The target is early nodulin-like protein 16 from Arabidopsis thaliana: KRWTVGDNKFWNPNINYTIWAQDKHFYLDDWLYFVYERNQYNVIEVNETNYISCNPNNPIANWSRGAGRDLVHLNVTRHYYLISGNGGGCYGGMKLAVLVEKPPPPPAAAPNKN

The starting design is an antibody Fv: VH: QVQLQESGPGLVKPSETLSLTCTVSGFSISNFGMHWVRQAPGKGLEWLGVITFGGQTFYNTPFTSRLTISVDTSKNQFSLKLSSVTAADTAVYYCARLIGNYADHWGQGTLVTVSS VL: EIVLTQSPDFQSVTPKEKVTITCRASQSVTNSLHWYQQKPDQSPKLLIKHASTLVSGIPSRFSGSGSGTDFTLTINSLEAEDAATYYCQQDNQLPFTFGQGTKLEIK

This is the structural model for those sequences.
Amino acid sequence: KRWTVGDNKFWNPNINYTIWAQDKHFYLDDWLYFVYERNQYNVIEVNETNYISCNPNNPIANWSRGAGRDLVHLNVTRHYYLISGNGGGCYGGMKLAVLVEKPPPPPAAAPNKN
Amino acid sequence: QVQLQESGPGLVKPSETLSLTCTVSGFSISNFGMHWVRQAPGKGLEWLGVITFGGQTFYNTPFTSRLTISVDTSKNQFSLKLSSVTAADTAVYYCARLIGNYADHWGQGTLVTVSS
Amino acid sequence: EIVLTQSPDFQSVTPKEKVTITCRASQSVTNSLHWYQQKPDQSPKLLIKHASTLVSGIPSRFSGSGSGTDFTLTINSLEAEDAATYYCQQDNQLPFTFGQGTKLEIK
């Protein structure tokens, strides 16, 4: 599944991404899609300490490709902490924490009776 | 239309607490952060502190023991309290609305004079 | 703390000329640098955000450039109404800071 972060508000300051995320479940191989004005912000992955402090230094990954439309592949079952590391955006709310889970198993097919 | 207006007493005695209110209209204060900035007569801009989107406060180092910034969403108001004032705190005080942490709208400013 | 040093502190300028004001940060602020104009007895007004993005409603004679530590505000053909004090401000790192200001006066 591909999630557009922030829905129709996209990746901008002054949006509460904890509220956006709280009613969702993120599974292995889901994608996060970040849409924003190119060159104003970015998408970097940081550890929890740097997520809390909005410290962009020594990121785990830089997901930005320069077009303001970035895809983050959720390929490990762990917390991902994503911020805008420039433009002052993280202090203005441009931060997102998600926990990636294993997908639930498919429902078992009902056995044939008789 | 976005508007911000600082208000409070123009004169405060030394050692007392300076209290200011920033009343806003044209936007929901729950969706924005706020800078407080001051400017001593004839001097440059001095950042005092911020209440960020989400309600965290951060203060400039000289003010950490004296400054409190708060918000009252029911009144559309931001507030500043600065305790133990001296003549050095005489300044025009501004509130400013933030996109992220840059100010897209500023109040008109209010002069506060600290004098006996 | 990141110190922003503007140059010059003061400049007397002639209308129609190009004016350049610089802001140097003591350490990198990436593109988290903004420019404000403050006319006498008025509140500051945002001109340029994120180093180079002109704010809607600001005349196109204003432009900004730079990243990291060295930033420039340019007024390409100065008008009399541009007599003001200009401040840079960084929001990359707490505490947020302003430059000391550059005052422009018209000859």

Structures and outcomes are computed rather than measured, reflecting how a structure prediction model rates each interface. Numbering is sequential along each chain.

The Fv starts out around target Y91, which lies against heavy N101 and light L94 and F96. Light S32 and heavy N101 hydrogen-bond to the nearby target G87–G88 backbone. On one flank, heavy F53 covers target N14–N16 and G92, while the backbones of heavy N31 and L98 bond to target N14. On the other, light N31 and H50 meet target N39–Y41.

## Trial 1: light N31K

Light N31K leaves predicted binding about the same and is not kept. Asparagine hydrogen-bonds to the target N39 backbone, whereas lysine only grazes that residue. New contacts elsewhere, including a bond from light H50 to target Y41, may offset the loss.

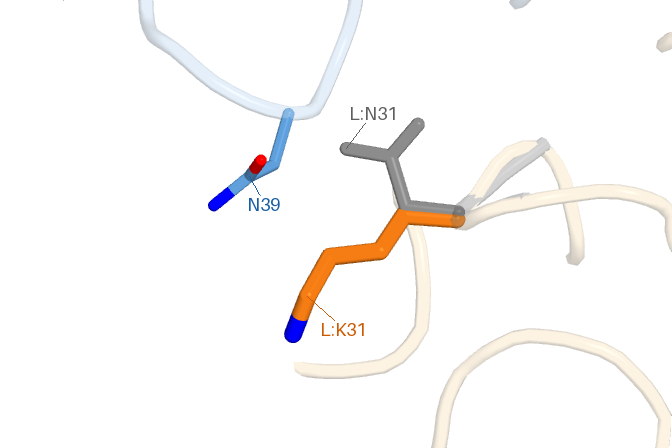
Light N31K near target N39, with the old binder laid onto the new pose (old side chain gray, new orange, target blue). These views use one predicted model apiece and draw its polar contacts as dashes; the text follows the consensus of the predictions, so the two can differ.

## Trial 2: light S32T

Light S32T comes out level with the start in the prediction, so serine stays. Threonine gives up the hydrogen bonds to the target G87 and G88 backbone and rests against target N86 and G87, apparently an even trade.

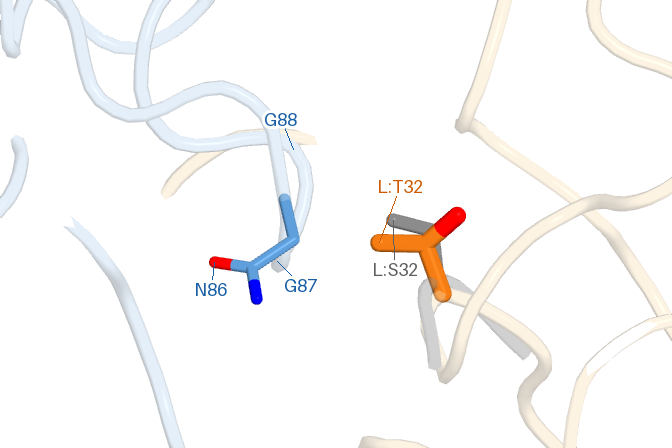
Light S32T with target N86, G87 and G88.

## Trial 3: light D91L

With light D91L, predicted binding hardly moves, and the start remains the running best. Both side chains only skim target G87 and G88, which may explain why removing the charge matters little here.

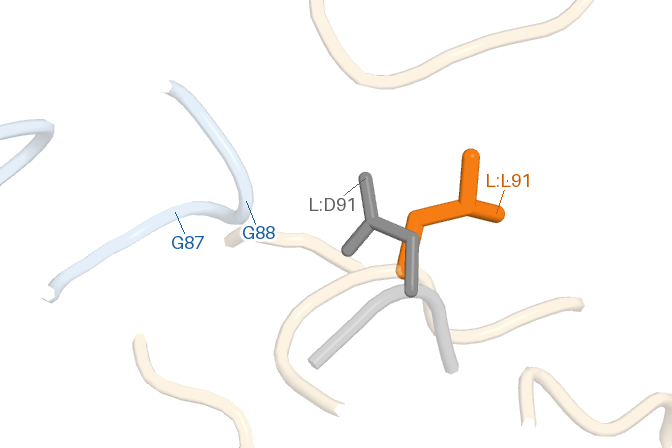
Light D91L beside target G87 and G88.

## Trial 4: light F96V

Light F96V is predicted to bind worse and is dropped. Phenylalanine lies against target Y91, and the smaller valine plausibly leaves that ring less supported. The variant cannot be placed reliably on the target, so its contacts are unknown.

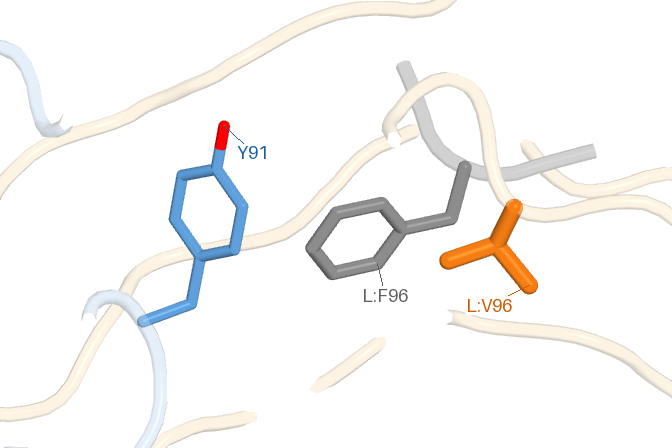
Light F96V with target Y91.

## Trial 5: light H50Q

Light H50Q underperforms in silico, and histidine stays. Glutamine still sits against target Q40 and Y41, but the hydrogen bond moves from Q40 to Y41. The compact, polar histidine ring may fit this patch better than a flexible amide.

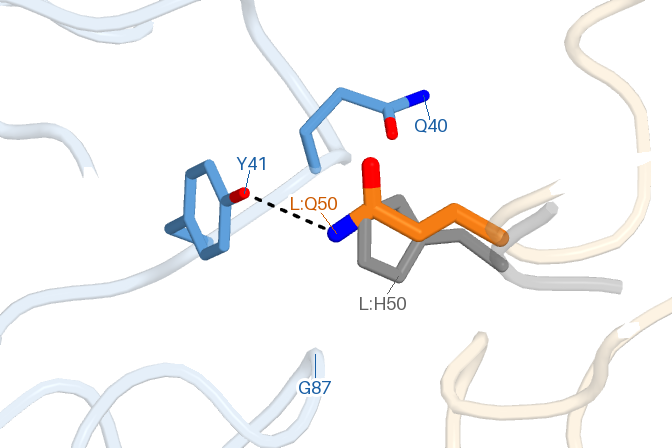
Light H50Q among target Q40, Y41 and G87.

## Trial 6: light N92R

Light N92R is predicted to bind more tightly and becomes the running best. Where asparagine only brushes target G85 and Y91, arginine lies against target P56 and hydrogen-bonds to the G85 backbone. Its longer reach probably helps, as may new bonds from light T30 to target N86 and from light N31 to the target Q40 backbone.

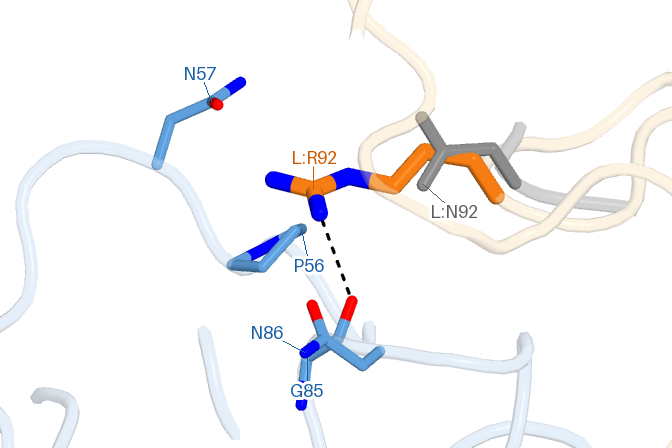
Light N92R with target P56, N57, G85 and N86.

## Trial 7: light L94V

Light L94V comes out ahead in the prediction and is carried forward. Valine keeps leucine's contact with target Y91 and adds a hydrogen bond to it through its own backbone. Heavy T52 now meets that tyrosine too, and heavy Q56 bonds to the target I52 backbone, suggesting that the shorter side chain lets the target settle closer.

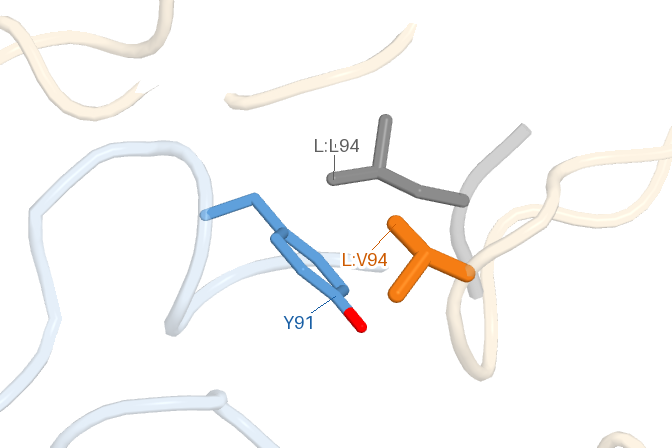
Light L94V beside target Y91.

## Trial 8: heavy T52Q + light H50W

Heavy T52Q + light H50W is predicted to bind far worse, and neither mutation is kept. Glutamine adds hydrogen bonds to the target C90 and Y91 backbone. Tryptophan still covers target Q40, Y41 and G87, but loses histidine's bonds to Q40 and the G87 backbone. Lost bonds or added bulk could be responsible, and the two mutations cannot be separated.

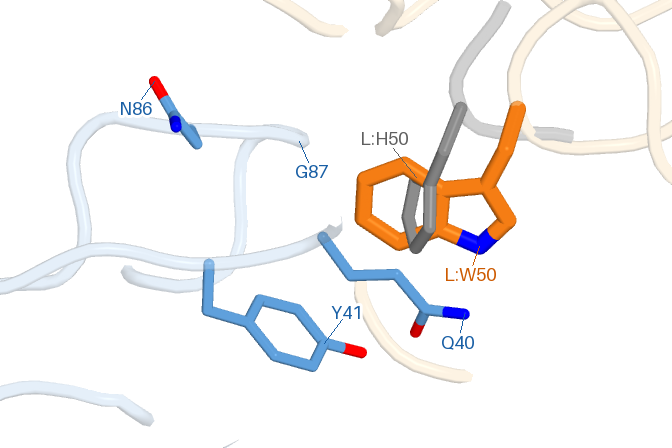
Light H50W with target Q40, Y41, N86 and G87.

## Trial 9: light D91L

Light D91L, tried on the current running best, comes out behind in the prediction and is dropped. A marginal contact becomes a backbone hydrogen bond with target G88, but heavy F53 loses target G92 and heavy N101 loses target Y91. The same mutation is neutral in trial 3, so its cost seems to depend on the altered loop around it.

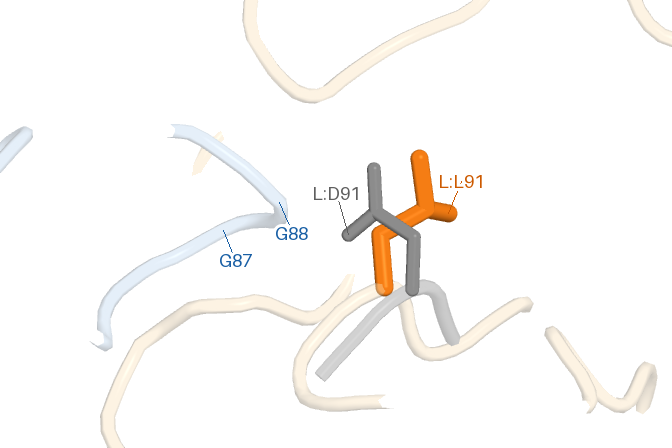
Light D91L near target G87 and G88.

## Trial 10: heavy T52M + heavy N101G

Heavy T52M + heavy N101G outperforms the running best in silico, and both mutations are kept. Methionine, like threonine, rests on target Y91. Glycine replaces asparagine's packing against target G88 and Y91 with a backbone-to-backbone hydrogen bond to G88, while heavy I99 gains contact with target P13. Removing a side chain may let the backbones approach, though this trial isolates neither mutation.

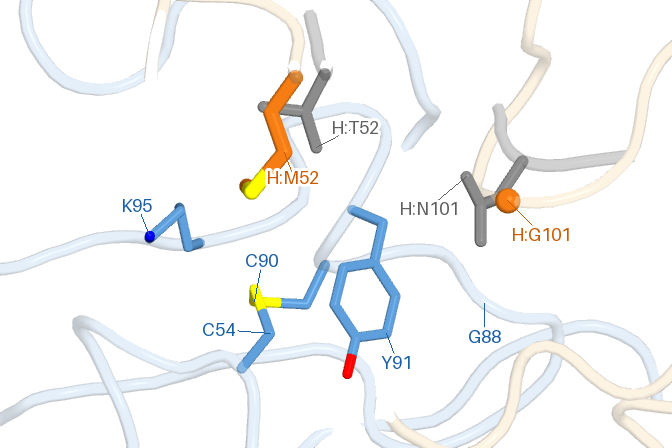
Heavy T52M + heavy N101G with target C54, G88, C90, Y91 and K95.

## Trial 11: heavy I99T

Heavy I99T makes no clear difference to predicted binding, so isoleucine stays. Its packing against target P13 fades to a glancing contact with threonine, while the heavy N31 backbone regains a bond to target N14, perhaps in compensation.

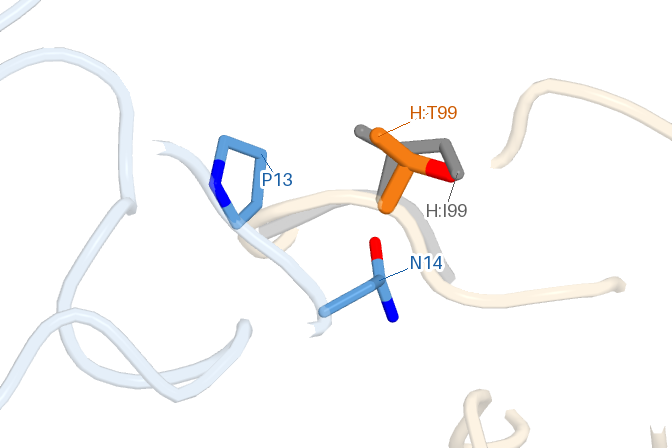
Heavy I99T beside target P13 and N14.

## Trial 12: light Q93L

Light Q93L is predicted to bind slightly better and joins the running best. A hydrogen bond to target N57 gives way to packing against target N55. Polar side chains must shed water to make such bonds, which may tip the balance toward leucine.

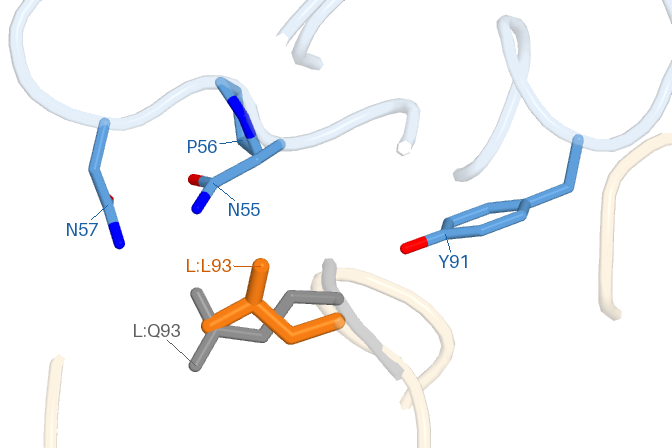
Light Q93L with target N55, P56, N57 and Y91.

## Trial 13: heavy G100Q

With heavy G100Q, the design is predicted to bind more weakly, and glycine stays. Glycine makes little contact, whereas glutamine presses against target P13, G88 and G89 and bonds to target Y41. However, heavy I99 loses target P13, and light T30 and N31 lose bonds to target N86 and N39, respectively. The added side chain seems to displace its neighbours.

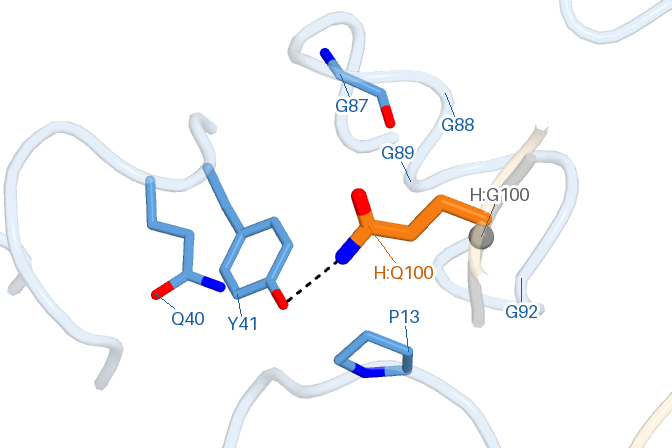
Heavy G100Q among target P13, Q40, Y41, G87–G89 and G92.

## Trial 14: heavy L98N

Heavy L98N comes out ahead in the prediction and is kept. Leucine only grazes target N14, but asparagine hydrogen-bonds to the target Y91 backbone, and heavy G100 gains a backbone bond with target G92. A small amide appears to suit this spot because it can pair with main-chain groups, as leucine's side chain cannot.

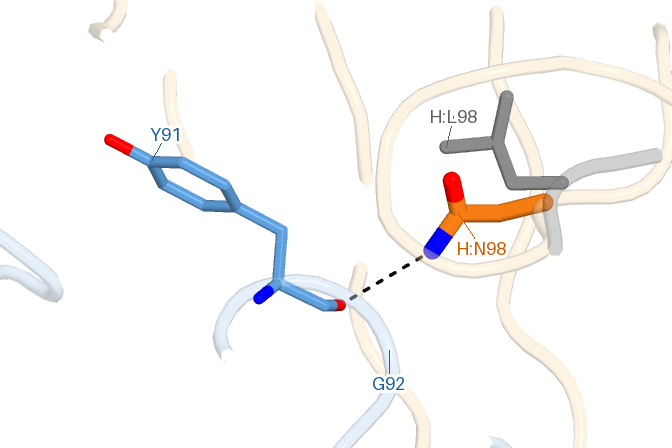
Heavy L98N with target Y91 and G92.

## Trial 15: heavy I99T

Heavy I99T, now beside heavy N98, roughly ties with the running best in silico and is not kept. Packing against target P13 disappears again, along with the bond from heavy G100 to target G92. Light R92 gains bonds to target N86 and Y91, which may balance these losses.

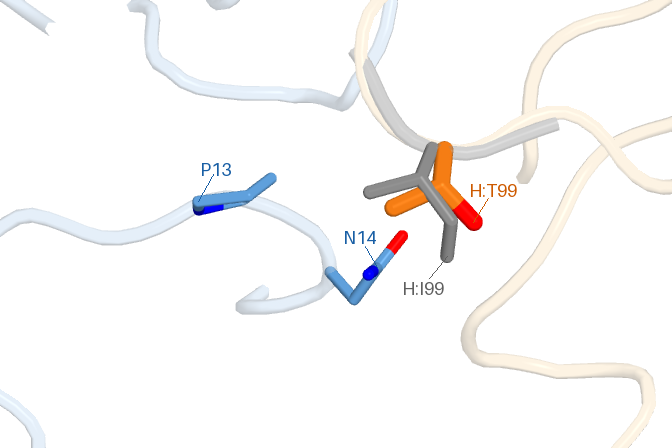
Heavy I99T near target P13 and N14.

## Trial 16: heavy M52T

Predicted binding is essentially unchanged by heavy M52T, and methionine stays. Threonine loosens the contact with target Y91 at no evident cost. This points to heavy N101G as the likelier source of the gain in trial 10, although the background has since changed.

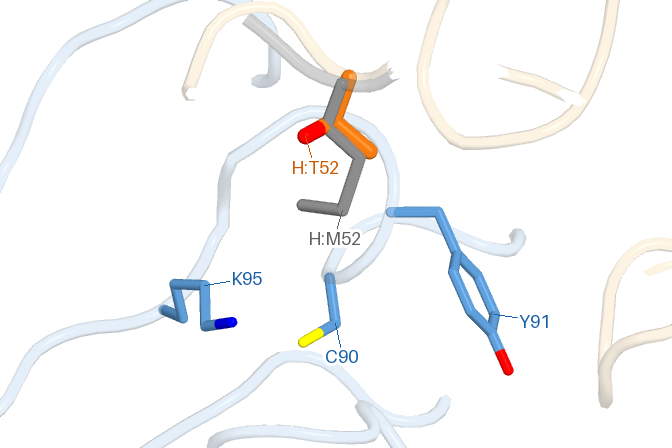
Heavy M52T with target C90, Y91 and K95.

## Trial 17: heavy M52W

Heavy M52W is predicted to bind far more weakly and is dropped. Tryptophan keeps methionine's contact with target Y91 and also reaches target C54 and K95. The contacts do not explain the decline, though the large, rigid ring may crowd the site.

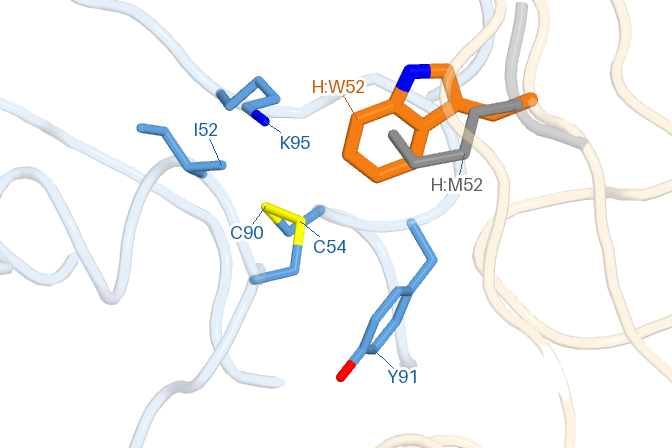
Heavy M52W among target I52, C54, C90, Y91 and K95.

## Trial 18: heavy M52Y

Heavy M52Y underperforms in silico, so methionine remains. Tyrosine spreads beyond target Y91 to G92, G93 and K95, while heavy F53 loses target N14. With threonine and methionine both tolerated, aromatic bulk is the likely problem.

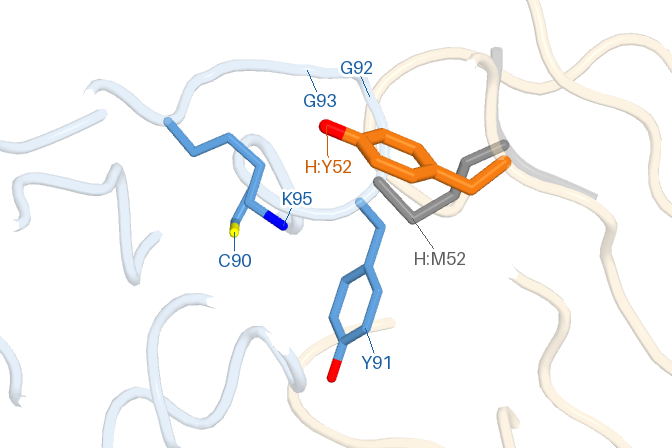
Heavy M52Y with target C90–G93 and K95.

## Trial 19: light S32N

Light S32N comes out behind in the prediction and is not kept. Asparagine retains serine's bonds to the target G87 and G88 backbone and adds one to G85, but light D91 loses its packing against target G88. Since threonine is tolerated earlier without these bonds, a short side chain may matter more than extra bonding.

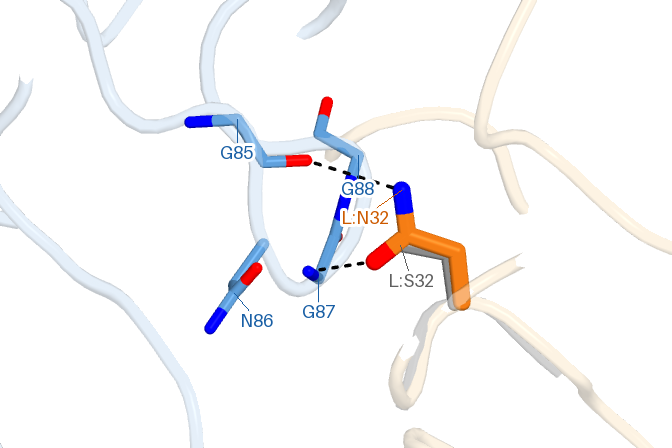
Light S32N beside target G85–G88.

## The final design

The overall best is the design from trial 14, predicted to bind far better than the start, with a confidently modelled interface. It carries heavy T52M + L98N + N101G and light N92R + Q93L + L94V.

Its sequence is: VH: QVQLQESGPGLVKPSETLSLTCTVSGFSISNFGMHWVRQAPGKGLEWLGVIMFGGQTFYNTPFTSRLTISVDTSKNQFSLKLSSVTAADTAVYYCARNIGGYADHWGQGTLVTVSS VL: EIVLTQSPDFQSVTPKEKVTITCRASQSVTNSLHWYQQKPDQSPKLLIKHASTLVSGIPSRFSGSGSGTDFTLTINSLEAEDAATYYCQQDRLVPFTFGQGTKLEIK

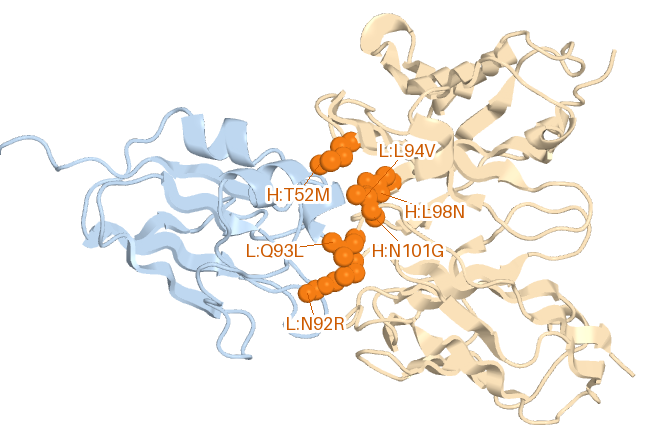
The final complex, with the target pale blue, the binder pale orange and side chains that differ from the start as orange spheres.

The predictions favor a binder that surrounds target Y91 without crowding it: an aromatic ring at light 96, a compact valine at light 94, and methionine or threonine at heavy 52. Along the glycine-rich target G85–G93 stretch, they favor small residues that can meet the backbone, namely asparagine at heavy 98, glycine at heavy 100 and probably 101, and serine or threonine at light 32.

Around this centre, they favor histidine at light 50 against target Q40 and Y41, a long arginine at light 92 reaching target P56 and G85, and, slightly, leucine at light 93. Heavy F32 and F53 cover target N14 but are untested, while light 31 and heavy 99 tolerate the mutations tried. The changes to avoid are aromatic bulk at heavy 52, longer side chains at heavy 100 or light 32, shrinking light F96, glutamine at light 50, and leucine at light 91 alongside light R92 and V94.